Student: How does an antibody grip a site that mixes greasy side chains, charges and a loop with backbone groups to satisfy? The target is an SseB protein N-terminal domain-containing protein from Streptosporangiaceae.

Target sequence: MSDIPLFVPIRIGASFLSLRLFRTPSGTRTAVAFSSSARLAEVLGAEQPWTRISEPGLRGLLQDLGVVGVVVDPTVTPVQRVA

Starting Fv: VH: QVQLQESGAELVRPGASVKLSCKASGYIFILLFINWVKQRPGQGLEWIGNIKEGGGKYNYNQKFKDKATLTVDKSSNTAYIQLSSPTSEDSAVYYCTRNILLKNYWGQGTTLTVSA VL: DIQLTQSPALMSASPGEKVTMTCSASSSVEGIYWYQQKPRSSPKPWIYLNLPDISGVPARFSGSGSGTSYSLTISSMEAEDAATYYCQQDYEPPPTFGGGTKLELK

The predicted pose of the binder on its target:
């Protein structure tokens, strides 16, 4: 079974490459992913760094964090960044 | 769960070059870096630099660029730090670290003692 | 380099007390990583970018802050929380660490 790749926004730090997380209006944390880099750039901007990851890979990374789920192909700019 | 295994403690004389190792286990992310961090006894932590797990790119803290040489052996998944002309100021615990997106892993540390 | 100043350098708390320690950055950073270190052990990732949870970290620990001012809070001290806590920025090279806050059981 092939895993369709997802494109996820990242933060490139000095020594870490981190997944960029967002907050919902209720204050919970969520991950955002896209079916293509073009859709990612359309919503988050052309200068937003990203990486490919499988959906199982992404969900595995999120399993131990206070993240309520993954939103795929959102159509609007997310409300809040991780901070 | 152990993802980074470092070499054992070293006792060296001043000036005797030393090379410490860090073997990564598990899945290899060739776009990610192995970082090295120094901790002197009773002191804080200092980032030395990093090297790409697939080789070919590295970054150094300016403070350590003339002291440390970072290399990687892709066939054994082992990163190395070589310390030139060690002095007592180089006596410390050296950690290797690996960041896989949201998860940060540290080796157990290698104690280096440089005798007087 | 971005300097991180942790306060206090040393503190004590009795079981059940609320503990708060701070990490101040010399210029704005996007977030702070916290580590717990016990004697003879490597630092352990503890709080990551103010996220509430890393596997194995008790719910009584939380991180907060933004810009140049960050804190780590233990809602109710337990004996096992005695350790040294370090903060780290990874926003601007080189990554730098605070000097640590040593937390002792009173």
């Amino acid at each position: 079974m092939s895993d369709i790749p997802l494109f996820v926004p990242i933060r490139i730090g000095a020594s870490f490459l981190s997944l960029r997380l967002f907050r919902t209006p209720s204050g919970t944390r969520t991950a955002v992913a896209f079916s293509s880099s073009a859709r990612l750039a359309e919503v988050l901007g052309a200068e937003q760094p990203w990486t490919r990851i499988s959906e199982p890979g992404l969900r595995g990374l999120l399993q131990d964090l206070g993240v309520v789920g993954v939103v795929v192909d959102p159509t609007v700019t997310p409300v809040q960044r991780v901070a | 769960q152990v993802q980074l295994q470092e070499s054992g403690a070293e006792l060296v004389r001043p000036g005797a070059s030393v090379k410490l190792s860090c073997k990564a286990s598990g899945y290899i992310f060739i776009l990610l870096f192995i970082n090295w961090v120094k901790q002197r006894p009773g002191q804080g932590l200092e980032w030395i630099g990093n090297i790409k797990e697939g080789g070919g790119k590295y970054n150094y803290n300016q403070k350590f660029k003339d002291k440390a040489t970072l290399t990687v052996d892709k066939s054994s998944n082992t990163a190395y730090i070589q310390l030139s002309s060690p002095t007592s100021e180089d006596s410390a615990v050296y950690y290797c670290t690996r960041n896989i997106l949201l998860k940060n892993y540290w080796g157990q540390g290698t104690t280096l003692t440089v005798s007087a | 380099d971005i300097q991180l100043t942790q306060s206090p350098a040393l503190m004590s708390a009795s079981p059940g007390e609320k503990v708060t320690m701070t990490c101040s950055a010399s210029s704005s950073v996007e977030g702070i990583y916290w580590y717990q270190q016990k004697p003879r052990s490597s630092p352990k990732p503890w709080i990551y970018l103010n996220l509430p949870d890393i596997s194995g970290v008790p719910a009584r620990f939380s991180g907060s802050g933004s810009g140049t001012s960050y804190s780590l809070t233990i809602s109710s001290m337990e004996a096992e929380d005695a350790a040294t806590y370090y903060c780290q920025q990874d926003y601007e090279p080189p990554p730098t660490f605070g000097g640590g806050t040593k937390l002792e059981l009173k």

Tutor: Every structure and binding effect here is a computational prediction, not a measurement. Numbering runs sequentially along each chain. Binder residues carry VH or VL, and the others are the target's. Each mutant is compared with the template, the best design so far.

Student: VH Leu101 rests on Leu61, and VL Leu49 grazes Ala83. Should I expect VH L101T with VL L49F to boost binding?

Tutor: No, expect a decline, so the template stays. The mutant cannot be placed reliably on the target, which leaves no contacts to explain why.

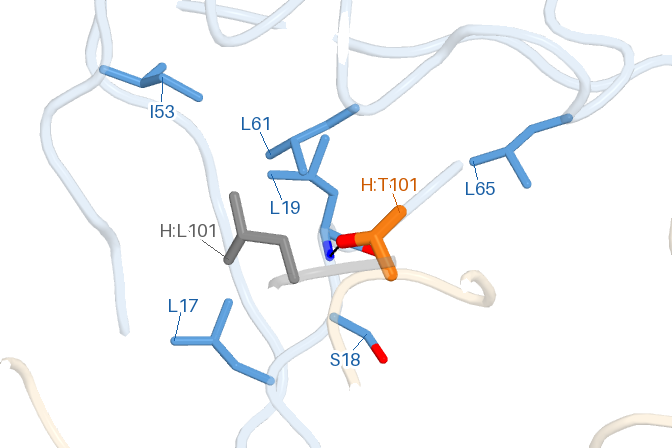
VH L101T is shown near Leu19 and Leu61, with the old side chain gray, the new one orange and target residues blue. Throughout, dashed lines are the polar contacts of just the one model drawn; only those that persist from model to model count as bonds in the text.

Student: VL Pro93 touches Ala14, while VH Lys57 and VL Gly31 have no lasting contact. What do VH K57T, VL G31T and VL P93Y do to the interaction?

Tutor: Nothing notable; the predicted interaction holds, and the template is unchanged. VL Tyr93 still touches Ala14 and hydrogen-bonds to its backbone, and VH Asn35 bonds to the Ser15 backbone. Extra hydrogen bonds need not pay, perhaps because they replace bonds to water.

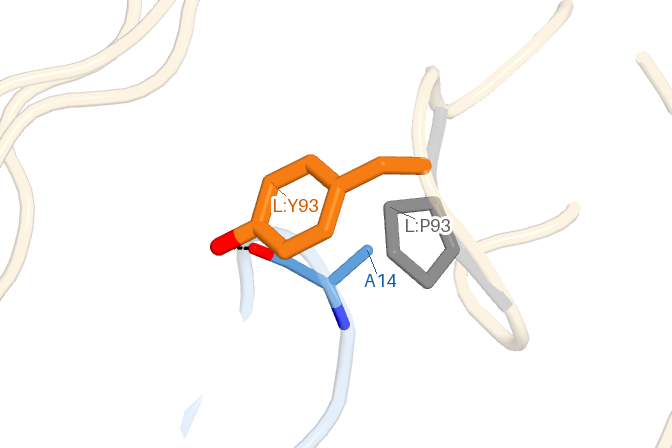
VL P93Y is shown beside Ala14.

Student: VH Leu102 lies against Leu19 and Leu65, and VL Glu30 forms a salt bridge with Arg11. Characterise the effect of VH L102N with VL E30D.

Tutor: Favourable: predicted binding improves, and both swaps enter the template. VH Asn102, in CDR-H3, keeps both leucine contacts, adds Ser18 and hydrogen-bonds to the Leu19 backbone. VL Asp30 retains the bridge. Satisfying a strand's backbone plausibly helps, though neither swap is tested alone.

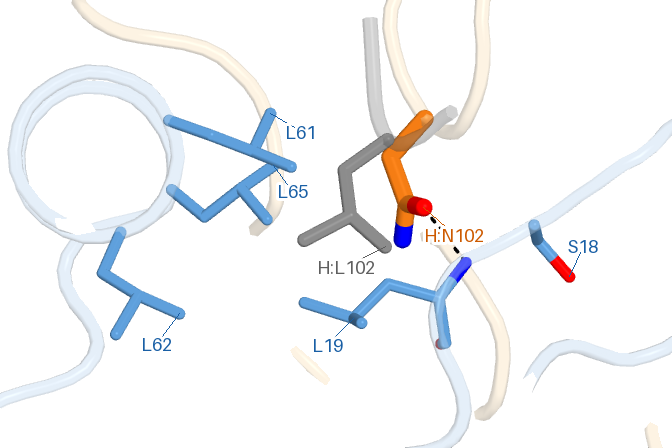
VH L102N is shown among Ser18, Leu19 and Leu65.

Student: In CDR-L3, VL Asp90 pairs with Arg11 and hydrogen-bonds along Ala14, Ser15 and Phe16, while VL Pro93 touches Ala14. True or false: VL D90Y with VL P93I makes a weaker binder.

Tutor: True, it is predicted to be far weaker, and both are dropped. No trustworthy bound arrangement emerges. Tyrosine probably cannot replace a compact carboxylate that gathers the loop's hydrogen-bond donors, although losing the proline may also matter.

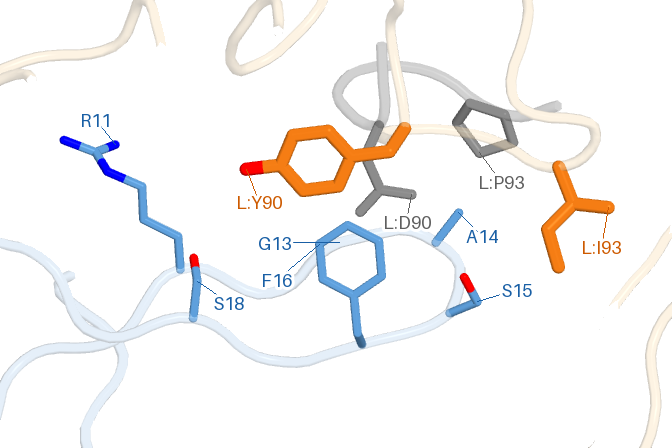
VL D90Y and VL P93I are shown with Arg11 and the loop from Gly13 to Phe16.

Student: VL Pro95 sits against Ala14, and VL Gly31 lacks a steady partner. True or false: with VL G31T and VL P95V, the mutant no longer binds as well as the template.

Tutor: False; it is expected to bind better, and both are kept. VL Val95 still meets Ala14, and VL Thr31 just brushes Arg11. VL Asp90 actually loses some hydrogen bonding, so the contacts do not explain the gain.

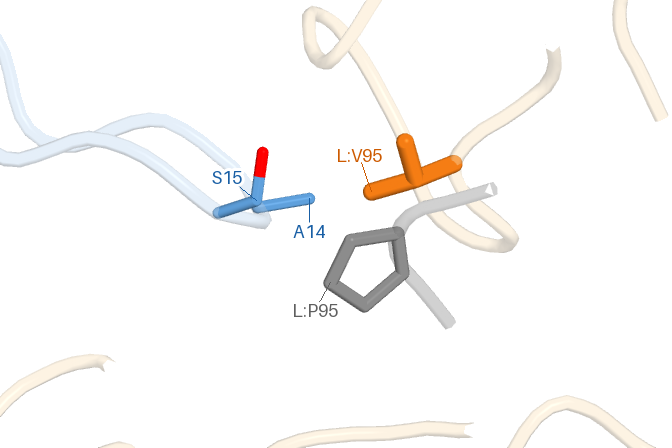
VL P95V is shown beside Ala14 and Ser15.

Student: VH Lys52 skims Ile12 and Gly13, and VH Ile100 makes no consistent contact. How do VH K52Y and VH I100E affect the bound state?

Tutor: The modelled bound state is stabilised, making this the template. VH Tyr52, in CDR-H2, lies on Ile12 and Leu17, while VH Glu100 only grazes Leu17. VH Phe33 also reaches Ile12, and VH Asn102 pairs backbone to backbone with Leu17. Better cover for these greasy residues may explain the pair's effect.

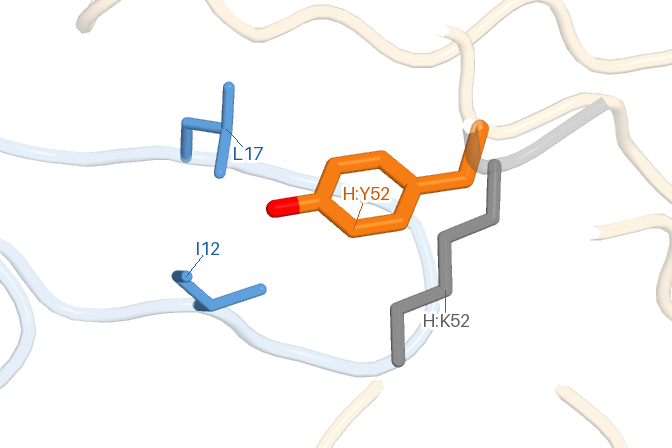
VH K52Y is shown near Ile12 and Leu17, with the old binder laid onto the new pose.

Student: VH Tyr52 has those contacts, and VH Asn99 touches Phe16 and bonds to the Leu17 backbone. Should I expect VH Y52F with VH N99Y to boost binding?

Tutor: No, expect a decline; neither is kept. VH Tyr99 spreads over Phe16, Leu17 and Ser18 without the hydrogen bond, and VH Phe52 loses steady contact. The added bulk may shift its neighbours.

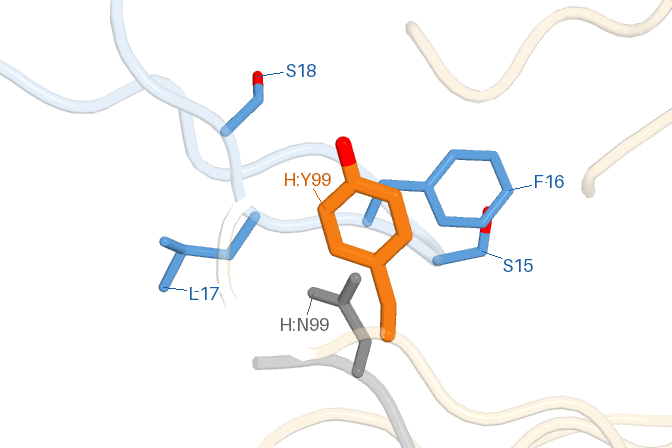
VH N99Y is shown with Phe16, Leu17 and Ser18.

Student: In CDR-H1, VH Phe33 covers Ile12 and Ala14 through Leu17, while VL Pro52 has no stable contact. Say what VH F33W with VL P52Q does to the interaction.

Tutor: It loosens the predicted interaction, so the template stands. Neither new residue holds on to the target. Tryptophan may be too large for the phenylalanine's niche, though the VL swap could contribute.

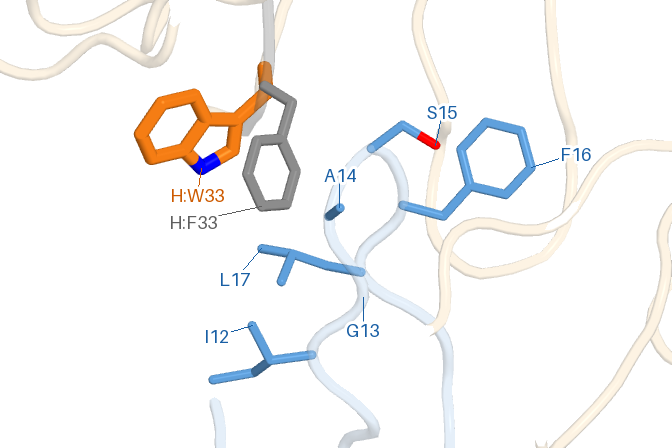
VH F33W is shown with the stretch from Ile12 to Leu17.

Student: VH Leu101 now touches Ser18, Leu19 and Leu61, and VL Tyr33 meets Phe16 and hydrogen-bonds to Arg11. Characterise the effect of VH L101S with VL Y33I.

Tutor: Unfavourable: computed binding suffers, and both are discarded. VH Ser101 touches Leu61 and bonds to its backbone but gives up the strand, while VL Ile33 scarcely reaches Phe16. Both smaller residues probably bury less surface.

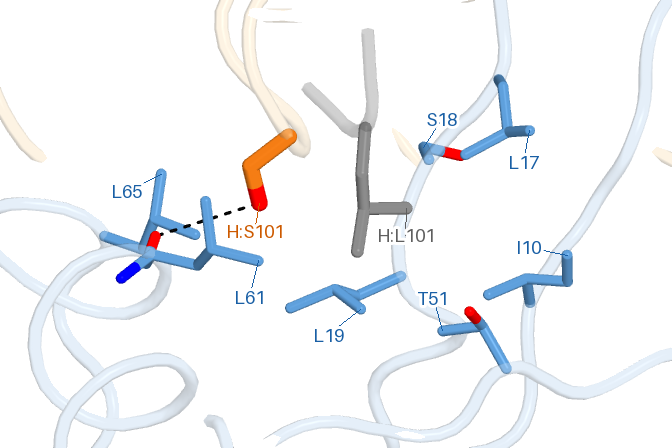
VH L101S is shown near Ser18, Leu19 and Leu61.

Student: VH Asn99 still engages Phe16 and Leu17, VH Lys103 pairs with Asp64, and VL Val29 has no regular partner. True or false: VH N99A, VH K103R and VL V29I make a weaker binder.

Tutor: False, the prediction is a stronger binder, and all three carry forward. VH Ala99 keeps Phe16 without the Leu17 bond, VH Arg103 keeps the salt bridge, and VL Ile29 gains no contact. That hydrogen bond seems dispensable, but no single swap can take the credit.

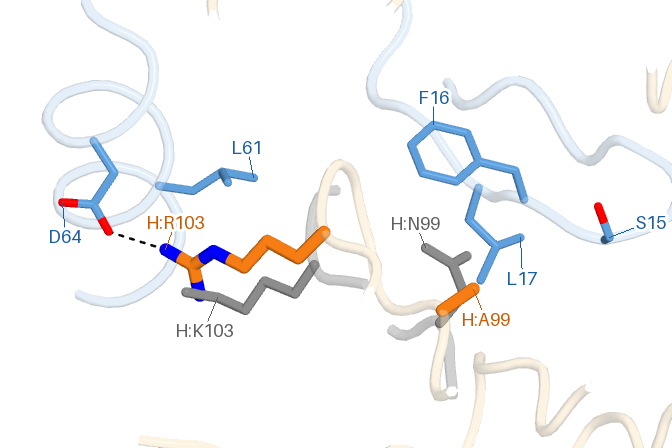
VH N99A and VH K103R are shown with Phe16, Leu17 and Asp64.

Student: In CDR-L2, the VL Asn50 backbone hydrogen-bonds to Arg29, and VL Leu51 touches Ser18. True or false: with VL N50D and VL L51I, binding falls below the template's.

Tutor: False; modelled binding is better, and this becomes the template. VL Asp50 forms salt bridges with Arg23 and Arg29, VL Ile51 meets Leu65, and VL Tyr48 bonds to Ser18. An acid plausibly suits these arginines, though the repacking may count too.

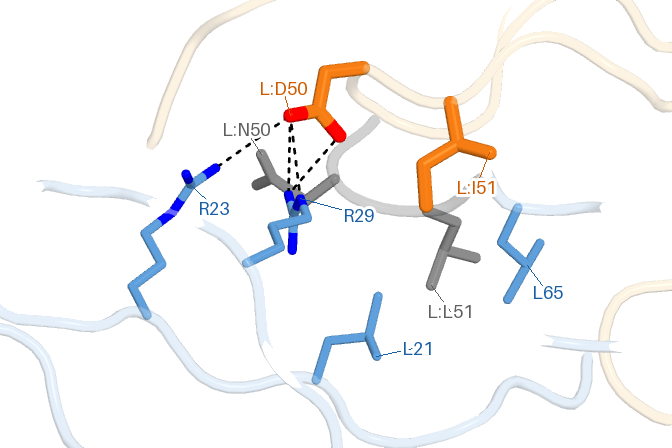
VL N50D and VL L51I are shown near Arg23, Arg29 and Leu65, with the old binder laid onto the new pose.

Student: VH Asn50 bonds to the Ala14 backbone. VH Asn102 bonds to the Leu17 and Leu19 backbones and touches Ser18, Leu61 and Leu65. How do VH N50Q and VH N102F affect the bound state?

Tutor: It is greatly destabilised in the prediction, so neither stays. VH Gln50 keeps its bond. VH Phe102 touches Ser18, Leu19, Leu21 and Leu65 but loses the backbone bonds, and VH Phe33 sheds contacts. Greasy contact apparently cannot replace that polar pairing.

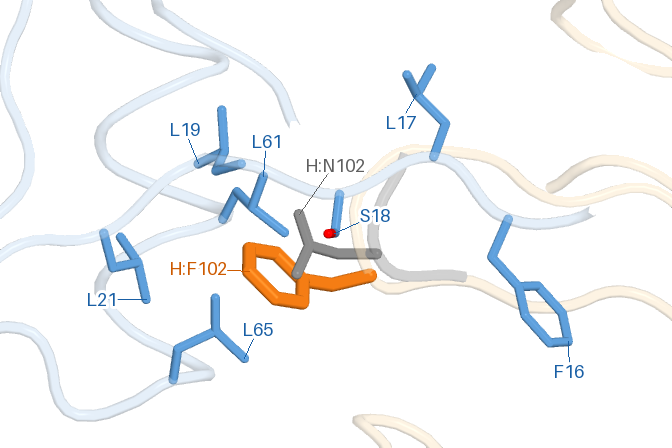
VH N102F is shown among Leu17, Leu19, Leu21 and Leu65.

Student: VH Phe33 covers Ile12 and the adjoining loop, and VH Asn102 holds the strand's backbone. Should I expect VH F33A with VH N102Y to boost binding?

Tutor: No, expect a steep decline; the template remains. VH Ala33 loses contact, and VH Tyr102 touches Ser18 and Leu65 without the hydrogen bonds. The mutant probably removes two anchors at once.

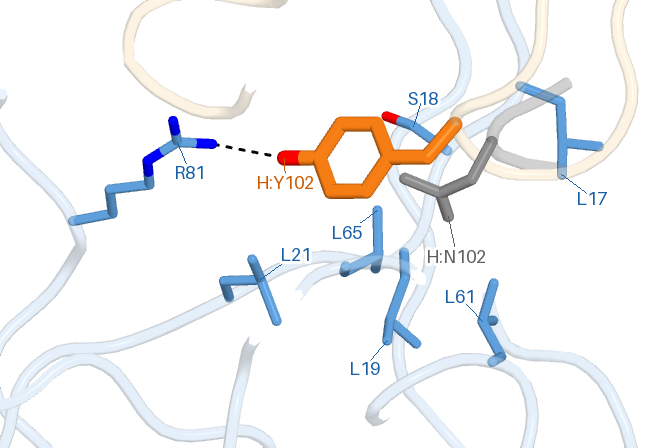
VH N102Y is shown with Ser18, Leu19 and Leu65.

Student: VH Ala99 rests on Phe16, VL Ile29 has no persistent contact, and VL Tyr91 brushes Arg11. What do VH A99S, VL I29V and VL Y91D do to the interaction?

Tutor: They are predicted to loosen it, and none is kept. VH Ser99 keeps Phe16 and restores the Leu17 backbone bond, VL Asp91 bridges to Arg11, and VL Val29 stays uninvolved. These contacts do not explain the decline; stripping water from the new polar groups may cost too much.

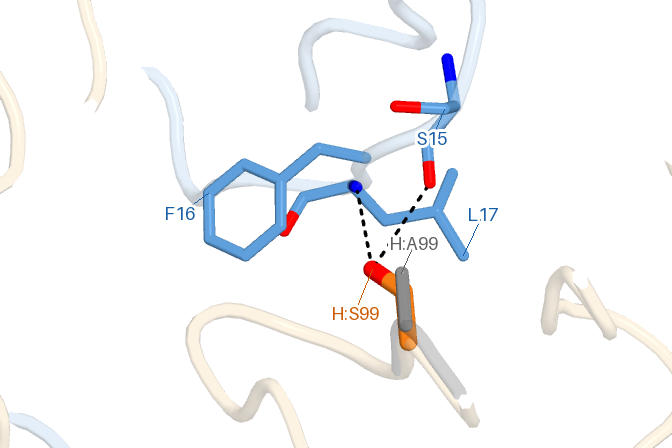
VH A99S is shown beside Ser15, Phe16 and Leu17.

Student: VH Asn35 touches Ser15 and bonds to its backbone, while VL Leu49 skims Arg29. Characterise the effect of VH N35Y with VL L49S.

Tutor: Unfavourable: predicted binding suffers, and both are dropped. VH Tyr35 touches Ser15 without the bond, and VL Ser49 has no steady partner. VH Phe33 and VH Ala99 lose Phe16, suggesting that the ring crowds the loop.

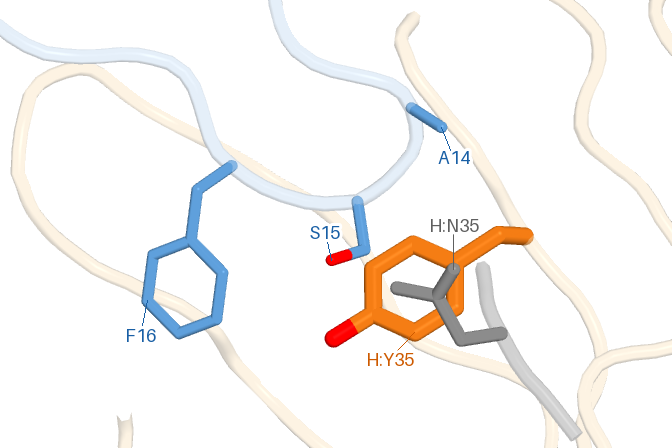
VH N35Y is shown with Ala14, Ser15 and Phe16.

Student: Which design comes out best overall?

Tutor: The template that gains VL N50D and VL L51I. It is predicted to bind far better than the start, with a confidently modelled interface.

Its sequence: VH: QVQLQESGAELVRPGASVKLSCKASGYIFILLFINWVKQRPGQGLEWIGNIYEGGGKYNYNQKFKDKATLTVDKSSNTAYIQLSSPTSEDSAVYYCTRAELNRNYWGQGTTLTVSA VL: DIQLTQSPALMSASPGEKVTMTCSASSSIDTIYWYQQKPRSSPKPWIYLDIPDISGVPARFSGSGSGTSYSLTISSMEAEDAATYYCQQDYEPPVTFGGGTKLELK

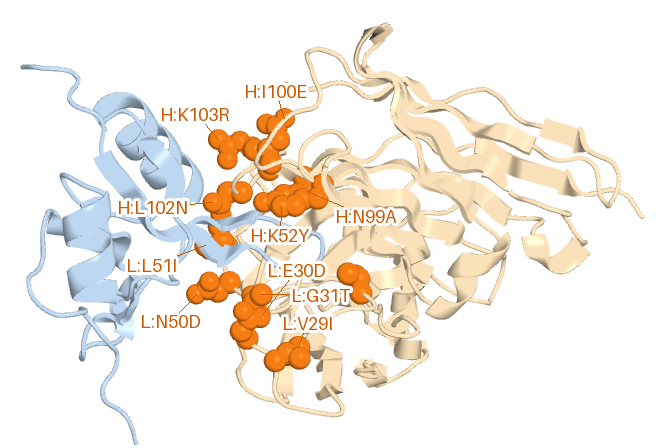
The final complex is shown with the target pale blue, the binder pale orange and side chains that differ from the start as orange spheres.

Student: So what does this target want from a binder?

Tutor: The swaps come in groups, so individual roles are inferred. The predictions favour compact polar residues that meet target backbone: VL Asp90 and VH Asn35 at the loop around Ser15, and VH Asn102 along Leu17 to Leu19. Around them, they favour hydrophobic cover from VH Phe33, VH Leu101 and VL Tyr33, with a small VH Ala99 against Phe16. Charges are matched by VL Asp30 at Arg11, VL Asp50 at Arg23 and Arg29, and VH Arg103 at Asp64. They disfavour aromatic rings at those compact polar positions, resizing VH Phe33, making VH Leu101 small and polar, and adding polar groups merely to collect bonds.